Engineer: The target is the Rho-binding antiterminator from Pseudoalteromonas: MRCEHTDYLELACIKGFVLEVMTRENKSISGQAKDIVYNDQRQQCLVLNHNEQQTFILLDDISKLTALTPNSYFTTLILSD

The starting minibinder is: GKYKFTKKQEKRLRANLRRAAYDVIKDEEPGLSDKEIKRKAKPLADVAEVMMKILLERGELPLSPKDLANPKFGRTNMARRYNREFWKLVNQ

Folding the sequences together gives this model.
């Protein structure tokens, strides 16, 4: 993932935006952005919280981000390379 | 300025920037001891604080004082960016 796009994810985690995340397999996952962490294979993952359950999504698997929380910074980011 | 920090927020911002400066120096100078990295991190973080406050005053940061005080900020690329650029200037 490009450095510029990681900045928007970091912003979303700090501000607690609700995101809709589309994966490269066209799977849609929604939740509140909580953190960016490394897994055991040293890959970066976005942590989403939905109904008190956490989902971990590899940053490299993300093809599209949509901010469902209204904000002045971004709405949709296309990350497919 | 236009934005005000509480005492707690300012203390947290400084901690966040020192965390970011520490990480930058550890990456750039991996042979240094923890004590030496901390000693070098302080002046970098002090400059970063001044720059962050200037950018906030100019409306050039997408972050409020509350956001800058959030512990997650200290782990961001944004927090590290100014520390790394200053580190490069000092070490050219």
């Amino acid at each position: 993932m490009r450095c510029e796009h990681t900045d928007y994810l970091e912003l979303a985690c700090i501000k607690g935006f609700v995101l809709e995340v589309m994966t490269r397999e066209n799977k849609s996952i929604s939740g509140q952005a909580k953190d960016i962490v490394y897994n055991d294979q040293r890959q970066q993952c976005l942590v989403l919280n939905h109904n008190e359950q956490q989902t971990f999504i590899l940053l490299d698997d993300i093809s599209k981000l949509t901010a469902l929380t209204p904000n002045s910074y971004f709405t949709t980011l296309i990350l497919s390379d | 300025g236009k934005y005000k920090f509480t005492k707690k927020q300012e203390k947290r911002l400084r901690a966040n920037l020192r965390r970011a400066a520490y990480d930058v120096i550890k990456d750039e100078e991996p042979g240094l001891s923890d004590k030496e990295i901390k000693r070098k991190a302080k002046p970098l973080a002090d400059v970063a604080e001044v720059m962050m406050k200037i950018l906030l005053e100019r409306g050039e940061l997408p972050l409020s004082p509350k956001d800058l005080a959030n512990p997650k900020f200290g782990r961001t690329n944004m927090a590290r960016r100014y520390n790394r650029e200053f580190w490069k200037l000092v070490n050219q």

Analyst: All structures and binding outcomes here are computer predictions, not measurements.

Engineer: Should the binder substitutions p.Pro62Val, p.Asn77Lys and p.Arg81Tyr go into affinity maturation?

Analyst: No; they are predicted to undermine binding, so the starting design remains the parent. Binder Pro62 originally rests against target Leu11 and Tyr73, Asn77 hydrogen-bonds through its backbone to target Glu10, and Arg81 pairs with target Asp7. Tyrosine cannot keep that salt bridge, but the candidate has no reliable pose to show what matters.

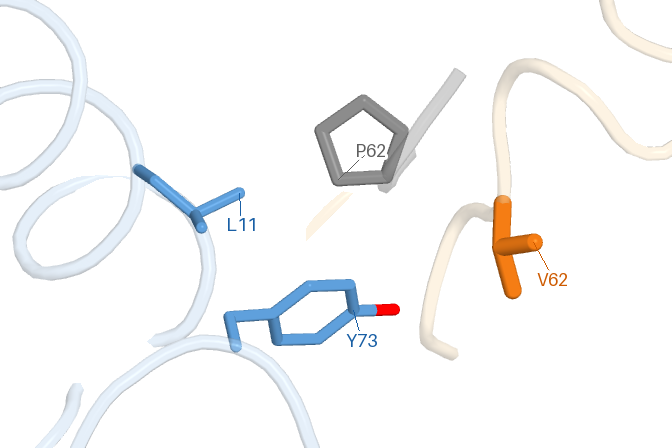
Overlay of p.Pro62Val on the parent's pose, with the old side chain gray, the new orange, and target Leu11 and Tyr73 blue. Only one of the repeated predictions is pictured each time, with dashes for its possible hydrogen bonds; the text follows the consensus of the predictions, so the two can differ.

Engineer: Is p.Leu63Glu with p.Asp67Met worth pursuing?

Analyst: No, predicted binding is worse. The pose is uncertain, but the pair plausibly puts charge against hydrophobic target Leu11 and Ile14 while removing a salt bridge to target Lys15.

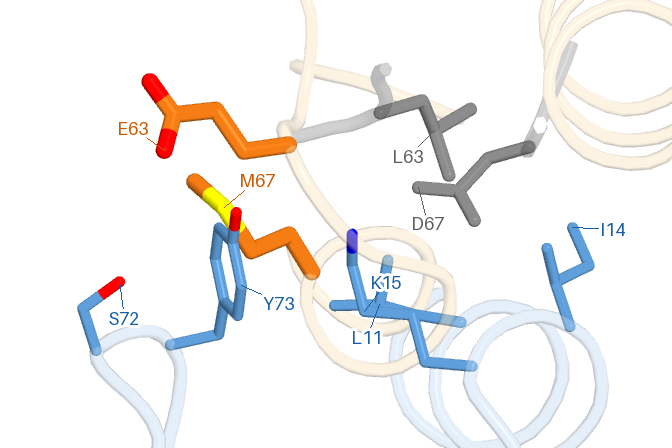
Overlay of p.Leu63Glu and p.Asp67Met on the parent's pose, near target Leu11, Ile14 and Lys15.

Engineer: Is binding impaired by p.Pro62Leu with p.Thr76Tyr?

Analyst: Not at all; it is predicted to be greatly enhanced, and this becomes the parent. Binder Thr76 touches only target Glu10, whereas tyrosine also reaches target Cys13 and Ile14 and hydrogen-bonds to target Asp35 and the Ile36 backbone. A ring with a polar tip seems suited to this mixed surface. Binder Leu62 adds target Tyr8 but gives up backbone hydrogen bonds to target Lys15 and Tyr73, while binder Lys72 gains one to target Cys13.

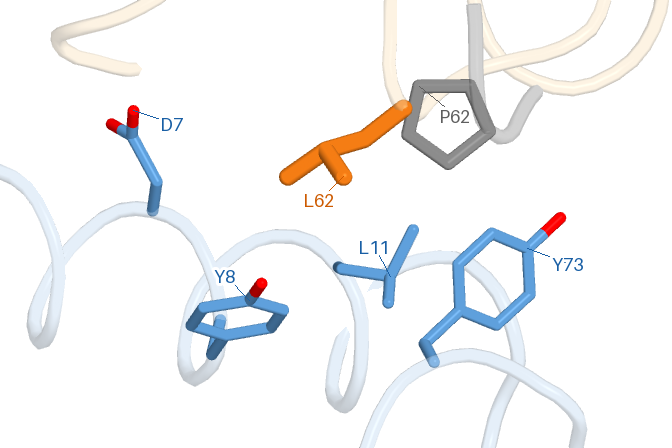
Close-up of p.Pro62Leu with target Tyr8, Leu11 and Tyr73.

Engineer: Describe how the p.Tyr76Thr, p.Val90Ile candidate binds compared with the parent.

Analyst: Far more weakly, in the model. Threonine retains only the contact with target Glu10. Binder position 90 has no stable contact either way, so losing the tyrosine is the likely cause.

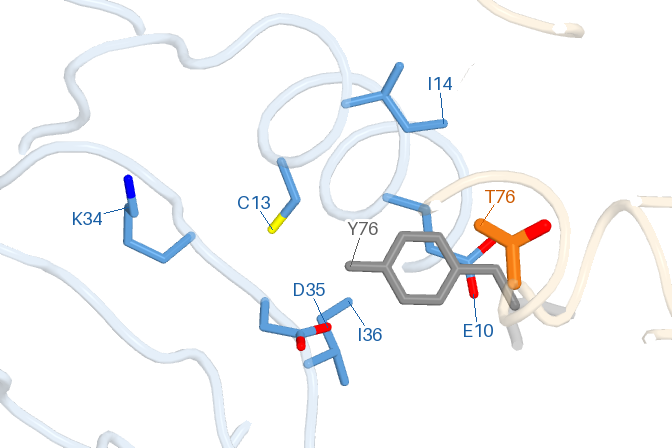
Close-up of p.Tyr76Thr with target Glu10, Cys13, Ile14 and Asp35.

Engineer: In what direction would p.Leu62Val, p.Asn70Arg and p.Lys72Arg move binding?

Analyst: Sharply downward, by prediction. In the parent, Leu62 meets target Tyr8, Leu11 and Tyr73, Asn70 touches target Ile14, and Lys72 bonds to the target backbone at Cys13 and Lys34. The candidate cannot be placed confidently, leaving the cause open.

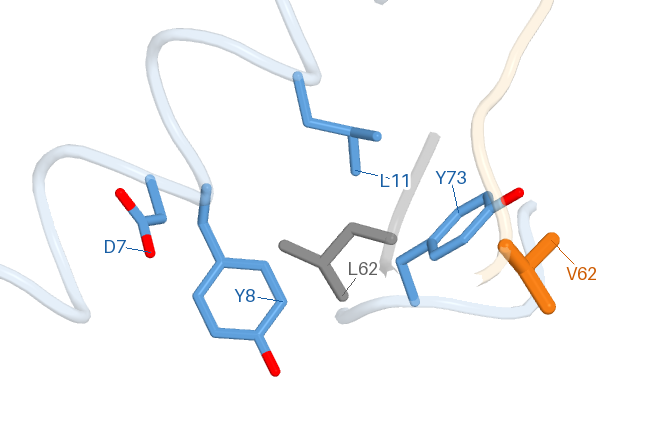
Overlay of p.Leu62Val on the parent's pose, near target Tyr8, Leu11 and Tyr73.

Engineer: My colleague thinks p.Leu62Pro, p.Lys66Glu, p.Asn77Arg and p.Asn83Val together weaken binding. Is that true?

Analyst: No, predicted binding is stronger, and all four carry forward. Binder Pro62 gives up target Tyr8 but recovers its backbone hydrogen bonds, perhaps by stiffening the loop. Binder Arg77 adds target Cys3, binder Met78 shifts its packing from target Glu10 to Leu11, and binder Asn70 leaves target Ile14. Positions 66 and 83 make no lasting contact, and no single substitution can take the credit.

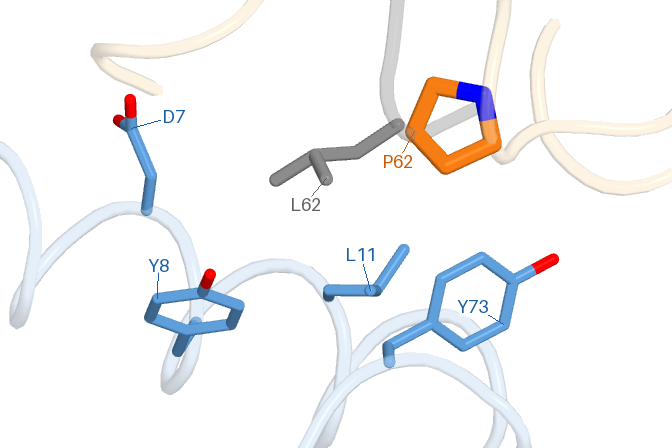
Close-up of p.Leu62Pro with target Tyr8, Leu11 and Tyr73.

Engineer: Should p.Tyr76Thr and p.Arg77Asn go into affinity maturation?

Analyst: No; they are predicted to undermine binding severely. Both positions keep only target Glu10, losing the tyrosine's hydrogen bonds and wider packing along with the arginine's reach to target Cys3.

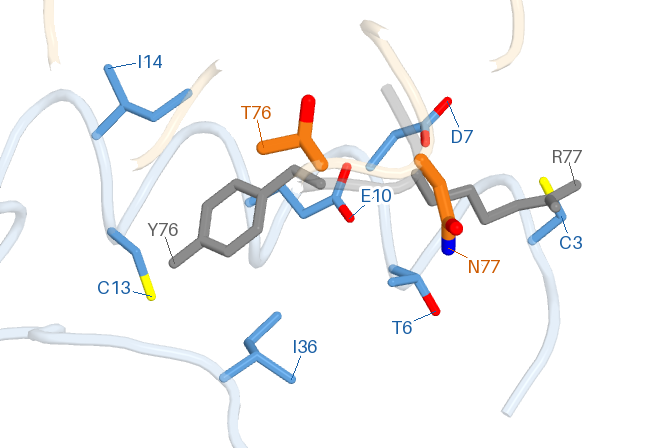
Close-up of p.Tyr76Thr and p.Arg77Asn with target Cys3, Glu10 and Ile14.

Engineer: Is p.Pro62Phe with p.Met78Arg worth pursuing?

Analyst: No, modelled binding is much worse. Binder Phe62 still touches target Tyr73 but lacks proline's backbone bonds, and binder Arg78 loses methionine's packing against target Asp7. Neither touches target Leu11 any longer, suggesting that covering this hydrophobic residue matters.

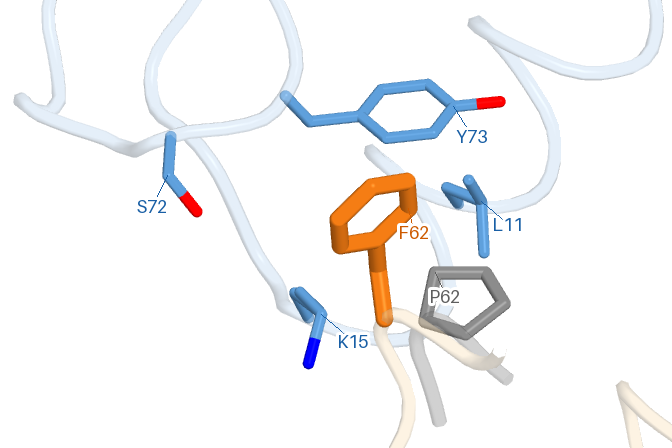
Close-up of p.Pro62Phe with target Leu11, Lys15 and Tyr73.

Engineer: Is binding impaired by p.Asp46Glu, p.Tyr76Thr, p.Arg77Asn and p.Arg81Lys?

Analyst: Yes, heavily, in the prediction. Binder Lys81 preserves the salt bridge to target Asp7, and position 46 has no steady contact. The likelier cost lies at 76 and 77, which lose target Cys3, Cys13, Ile14, Asp35 and Ile36.

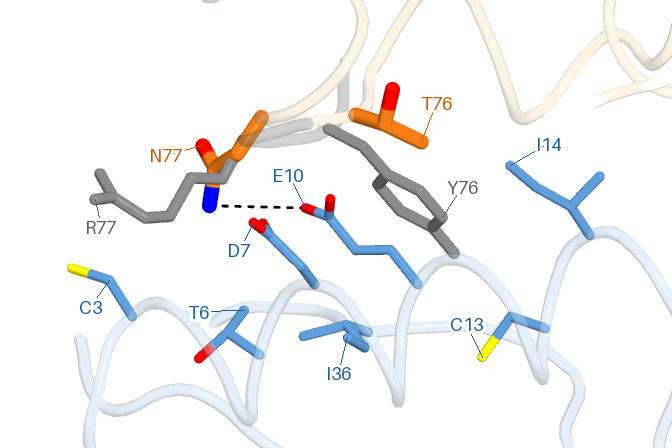
Close-up of p.Tyr76Thr and p.Arg77Asn with target Cys3, Cys13 and Ile36.

Engineer: How does the p.Leu63Ala, p.Tyr76Thr, p.Arg77Asn candidate compare with the parent?

Analyst: It is expected to bind far more weakly. No dependable pose emerges, but binder Leu63 and Tyr76 both cover target Ile14 in the parent, and shorter side chains probably leave it exposed.

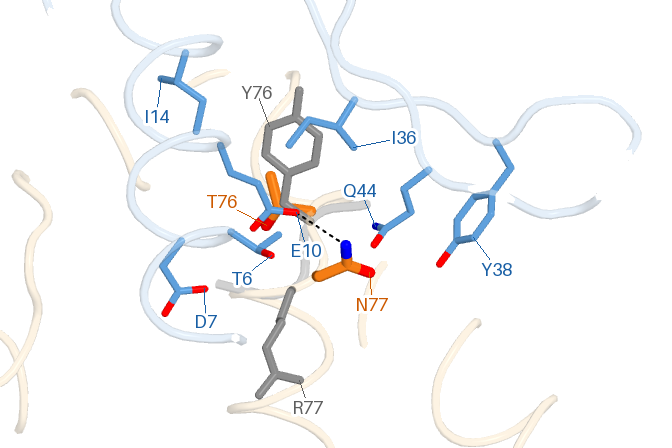
Close-up of p.Tyr76Thr and p.Arg77Asn with target Glu10, Ile14 and Ile36.

Engineer: Which way would p.Pro62Ala, p.Leu63Met, p.Arg75Ala and p.Arg77Asn move binding?

Analyst: Steeply downward, the model predicts. Alanine cannot replace binder Arg75's salt bridge to target Asp35, and the loop covering target Leu11 and Ile14 changes too. With the pose unresolved, these remain possible causes.

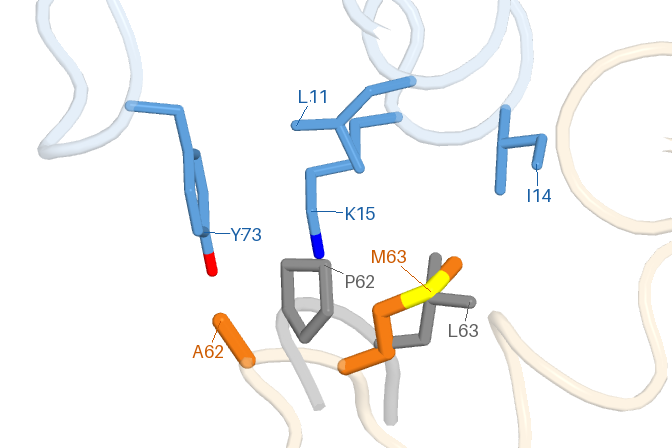
Overlay of p.Pro62Ala and p.Leu63Met on the parent's pose, near target Leu11, Ile14 and Tyr73.

Engineer: Does p.Pro62Glu with p.Tyr76Ser bind more poorly, as my colleague thinks?

Analyst: Yes, far more poorly, by prediction. Binder Glu62 keeps the backbone bonds but loses target Leu11, while Ser76 reaches only target Glu10. Serine has a hydroxyl but appears too short for tyrosine's hydrogen bonds.

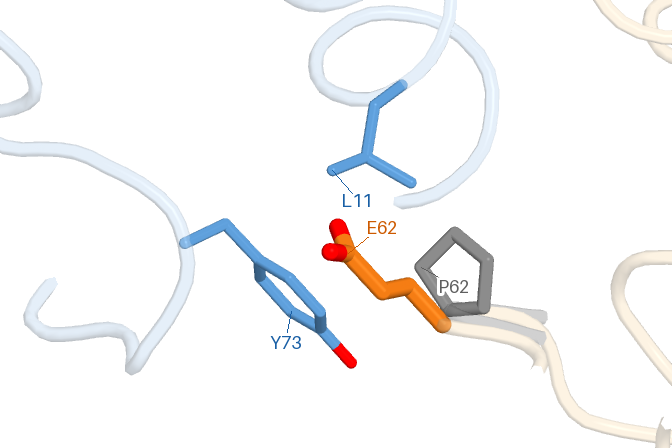
Close-up of p.Pro62Glu with target Leu11 and Tyr73.

Engineer: Should p.Phe73Arg, p.Arg75Asn, p.Arg77His and p.Arg81Asn go into affinity maturation?

Analyst: No; computed binding falls sharply, with no trustworthy pose. Neutral asparagines cannot keep the salt bridges to target Asp35 and Asp7, and arginine probably suits target Ile14 less than binder Phe73 does.

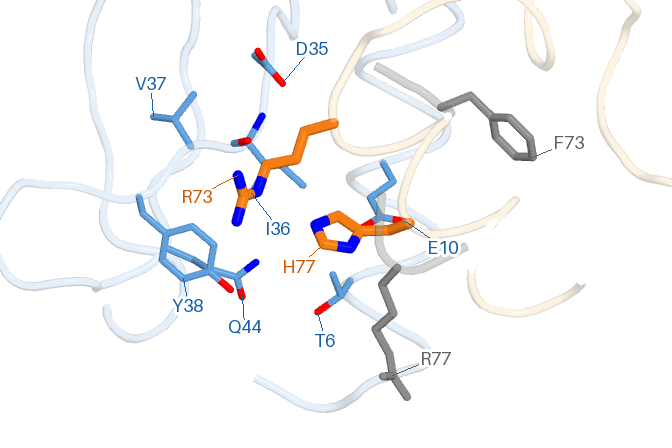
Overlay of p.Arg77His and p.Phe73Arg on the parent's pose, near target Thr6, Glu10 and Asp35.

Engineer: Is the p.Lys72Val, p.Tyr76His, p.Met78Tyr candidate worth pursuing?

Analyst: No, it is predicted to bind much worse. Its placement is unclear, but valine cannot donate lysine's hydrogen bonds to the target backbone, histidine has less reach than tyrosine, and a rigid ring may fit target Asp7 and Leu11 less well than methionine.

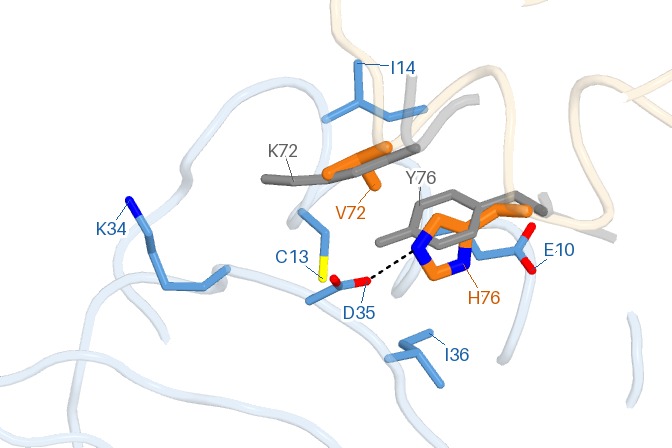
Close-up of p.Tyr76His and p.Lys72Val with target Cys13, Lys34 and Asp35.

Engineer: Is binding impaired by p.Asp67Trp with p.Tyr76Phe?

Analyst: Yes, severely, in the model. The pair removes the charge facing target Lys15 and the hydroxyl available to target Asp35 and Ile36. Either could matter, and no reliable pose separates them.

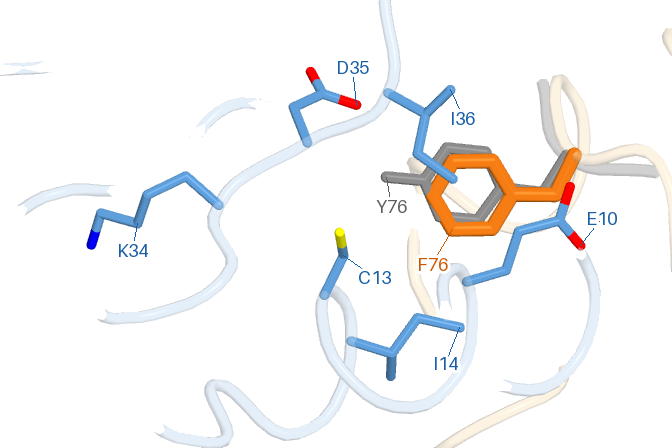
Close-up of p.Tyr76Phe with target Ile14, Asp35 and Ile36.

Engineer: Describe binding with p.Pro62Phe, p.Leu63Tyr, p.Tyr76Arg and p.Arg77Lys.

Analyst: It is predicted to be far weaker than the parent's. The geometry is uncertain, but bulky rings may crowd the loop's contacts with target Leu11 and Ile14, and arginine lacks tyrosine's ring for packing against target Cys13 and Ile14.

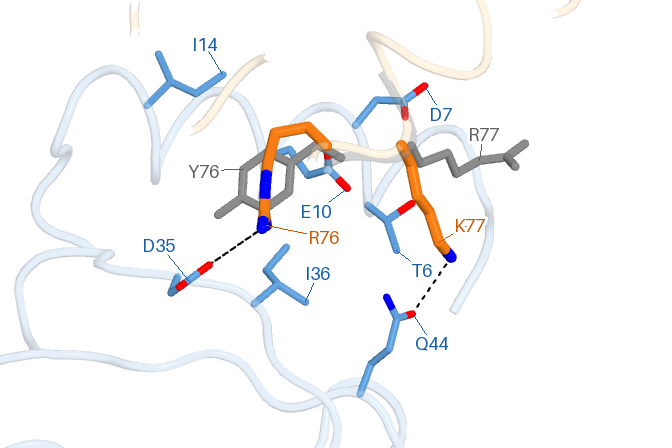
Close-up of p.Tyr76Arg and p.Arg77Lys with target Glu10, Ile14 and Asp35.

Engineer: In what direction would p.Lys42Glu, p.Pro65Ala and p.Asp67Glu move binding?

Analyst: Upward, by prediction, making this the new parent. Binder Glu67 keeps aspartate's contact with target Ile14 and salt bridge to target Lys15, and now also lies against that lysine. Binder Leu63 gains target Leu11. The longer acid may fit better, though positions 42 and 65 could contribute without steady contacts.

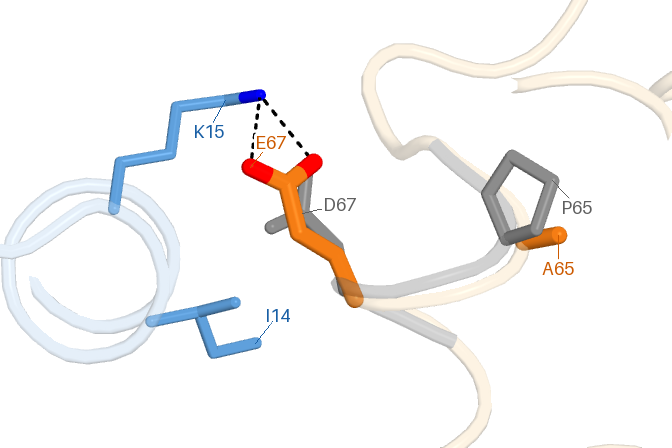
Close-up of p.Asp67Glu and p.Pro65Ala with target Ile14 and Lys15.

Engineer: My colleague expects poorer binding from p.Tyr76Ser with p.Phe86Tyr. Do you agree?

Analyst: Yes, predicted binding is much poorer. Serine keeps target Glu10 but loses target Cys13, Ile14 and Asp35, and binder Phe73 also leaves that isoleucine. Position 86 has no stable contact, again implicating position 76.

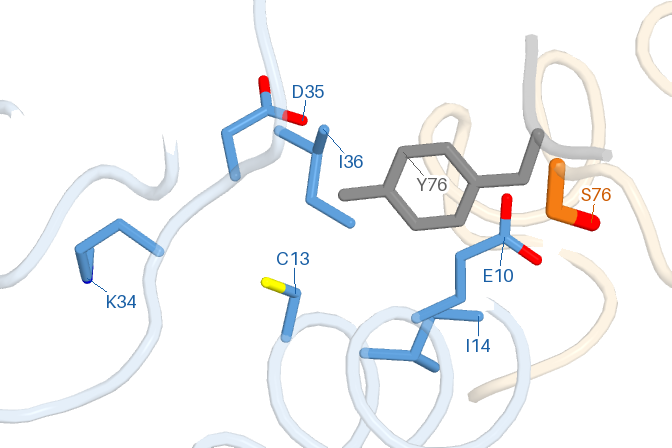
Close-up of p.Tyr76Ser with target Glu10, Cys13, Ile14 and Asp35.

Engineer: Should p.Glu67Val, p.Asn70Met, p.Lys72His and p.Tyr76His go into affinity maturation?

Analyst: No; they are predicted to weaken binding greatly, and no convincing pose forms. Binder Asn70 only grazes target Ile14, so likelier costs are the salt bridge to target Lys15 and the hydrogen bonds from binder Lys72 and Tyr76.

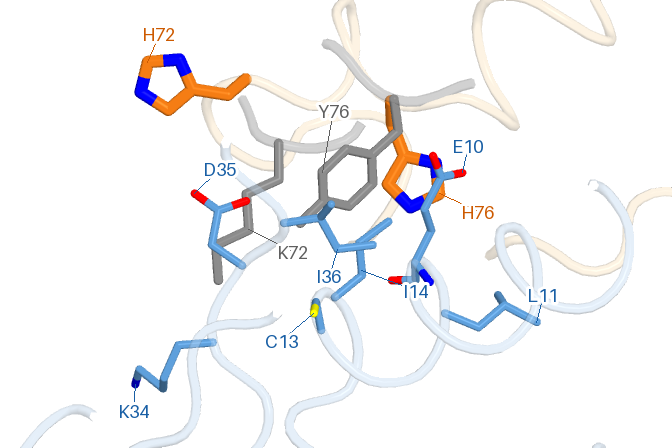
Overlay of p.Tyr76His and p.Lys72His on the parent's pose, near target Cys13, Lys34 and Asp35.

Engineer: Which design is best overall?

Analyst: The current parent, predicted to bind far better than the start, with a confident interface. It carries p.Lys42Glu, p.Pro65Ala, p.Lys66Glu, p.Asp67Glu, p.Thr76Tyr, p.Asn77Arg and p.Asn83Val: GKYKFTKKQEKRLRANLRRAAYDVIKDEEPGLSDKEIKRKAEPLADVAEVMMKILLERGELPLSAEELANPKFGRYRMARRYVREFWKLVNQ

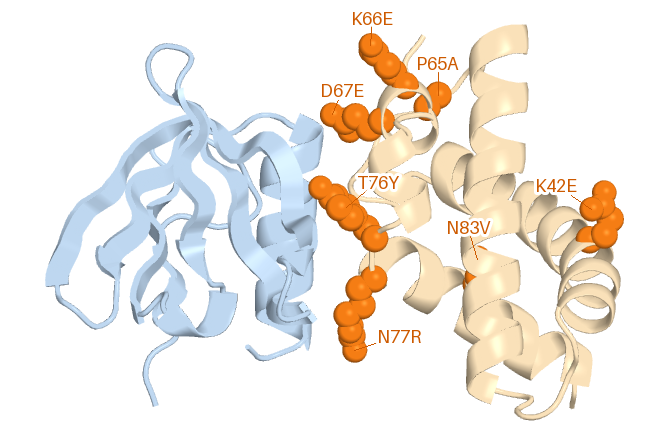
The final complex, with the target pale blue, the binder pale orange and side chains differing from the start as orange spheres.

Engineer: What does this target want from a binder?

Analyst: The predictions most clearly favor tyrosine at binder position 76, lying across target Glu10, Cys13 and Ile14 and hydrogen-bonding to target Asp35. They also favor hydrophobic cover for target Leu11 and Ile14, supplied by binder Pro62, Leu63, Phe73 and Met78.

Around that core, they favor an acid at 67 for target Lys15, lysine at 72 for the target backbone, arginine at 77 reaching target Cys3, and positive charges at 75 and 81 for target Asp35 and Asp7. These preferences are less certain because the substitutions come in groups. The predictions argue against replacing binder Tyr76, putting charge into the hydrophobic positions, crowding 62 and 63 with aromatic rings, or removing the salt bridges.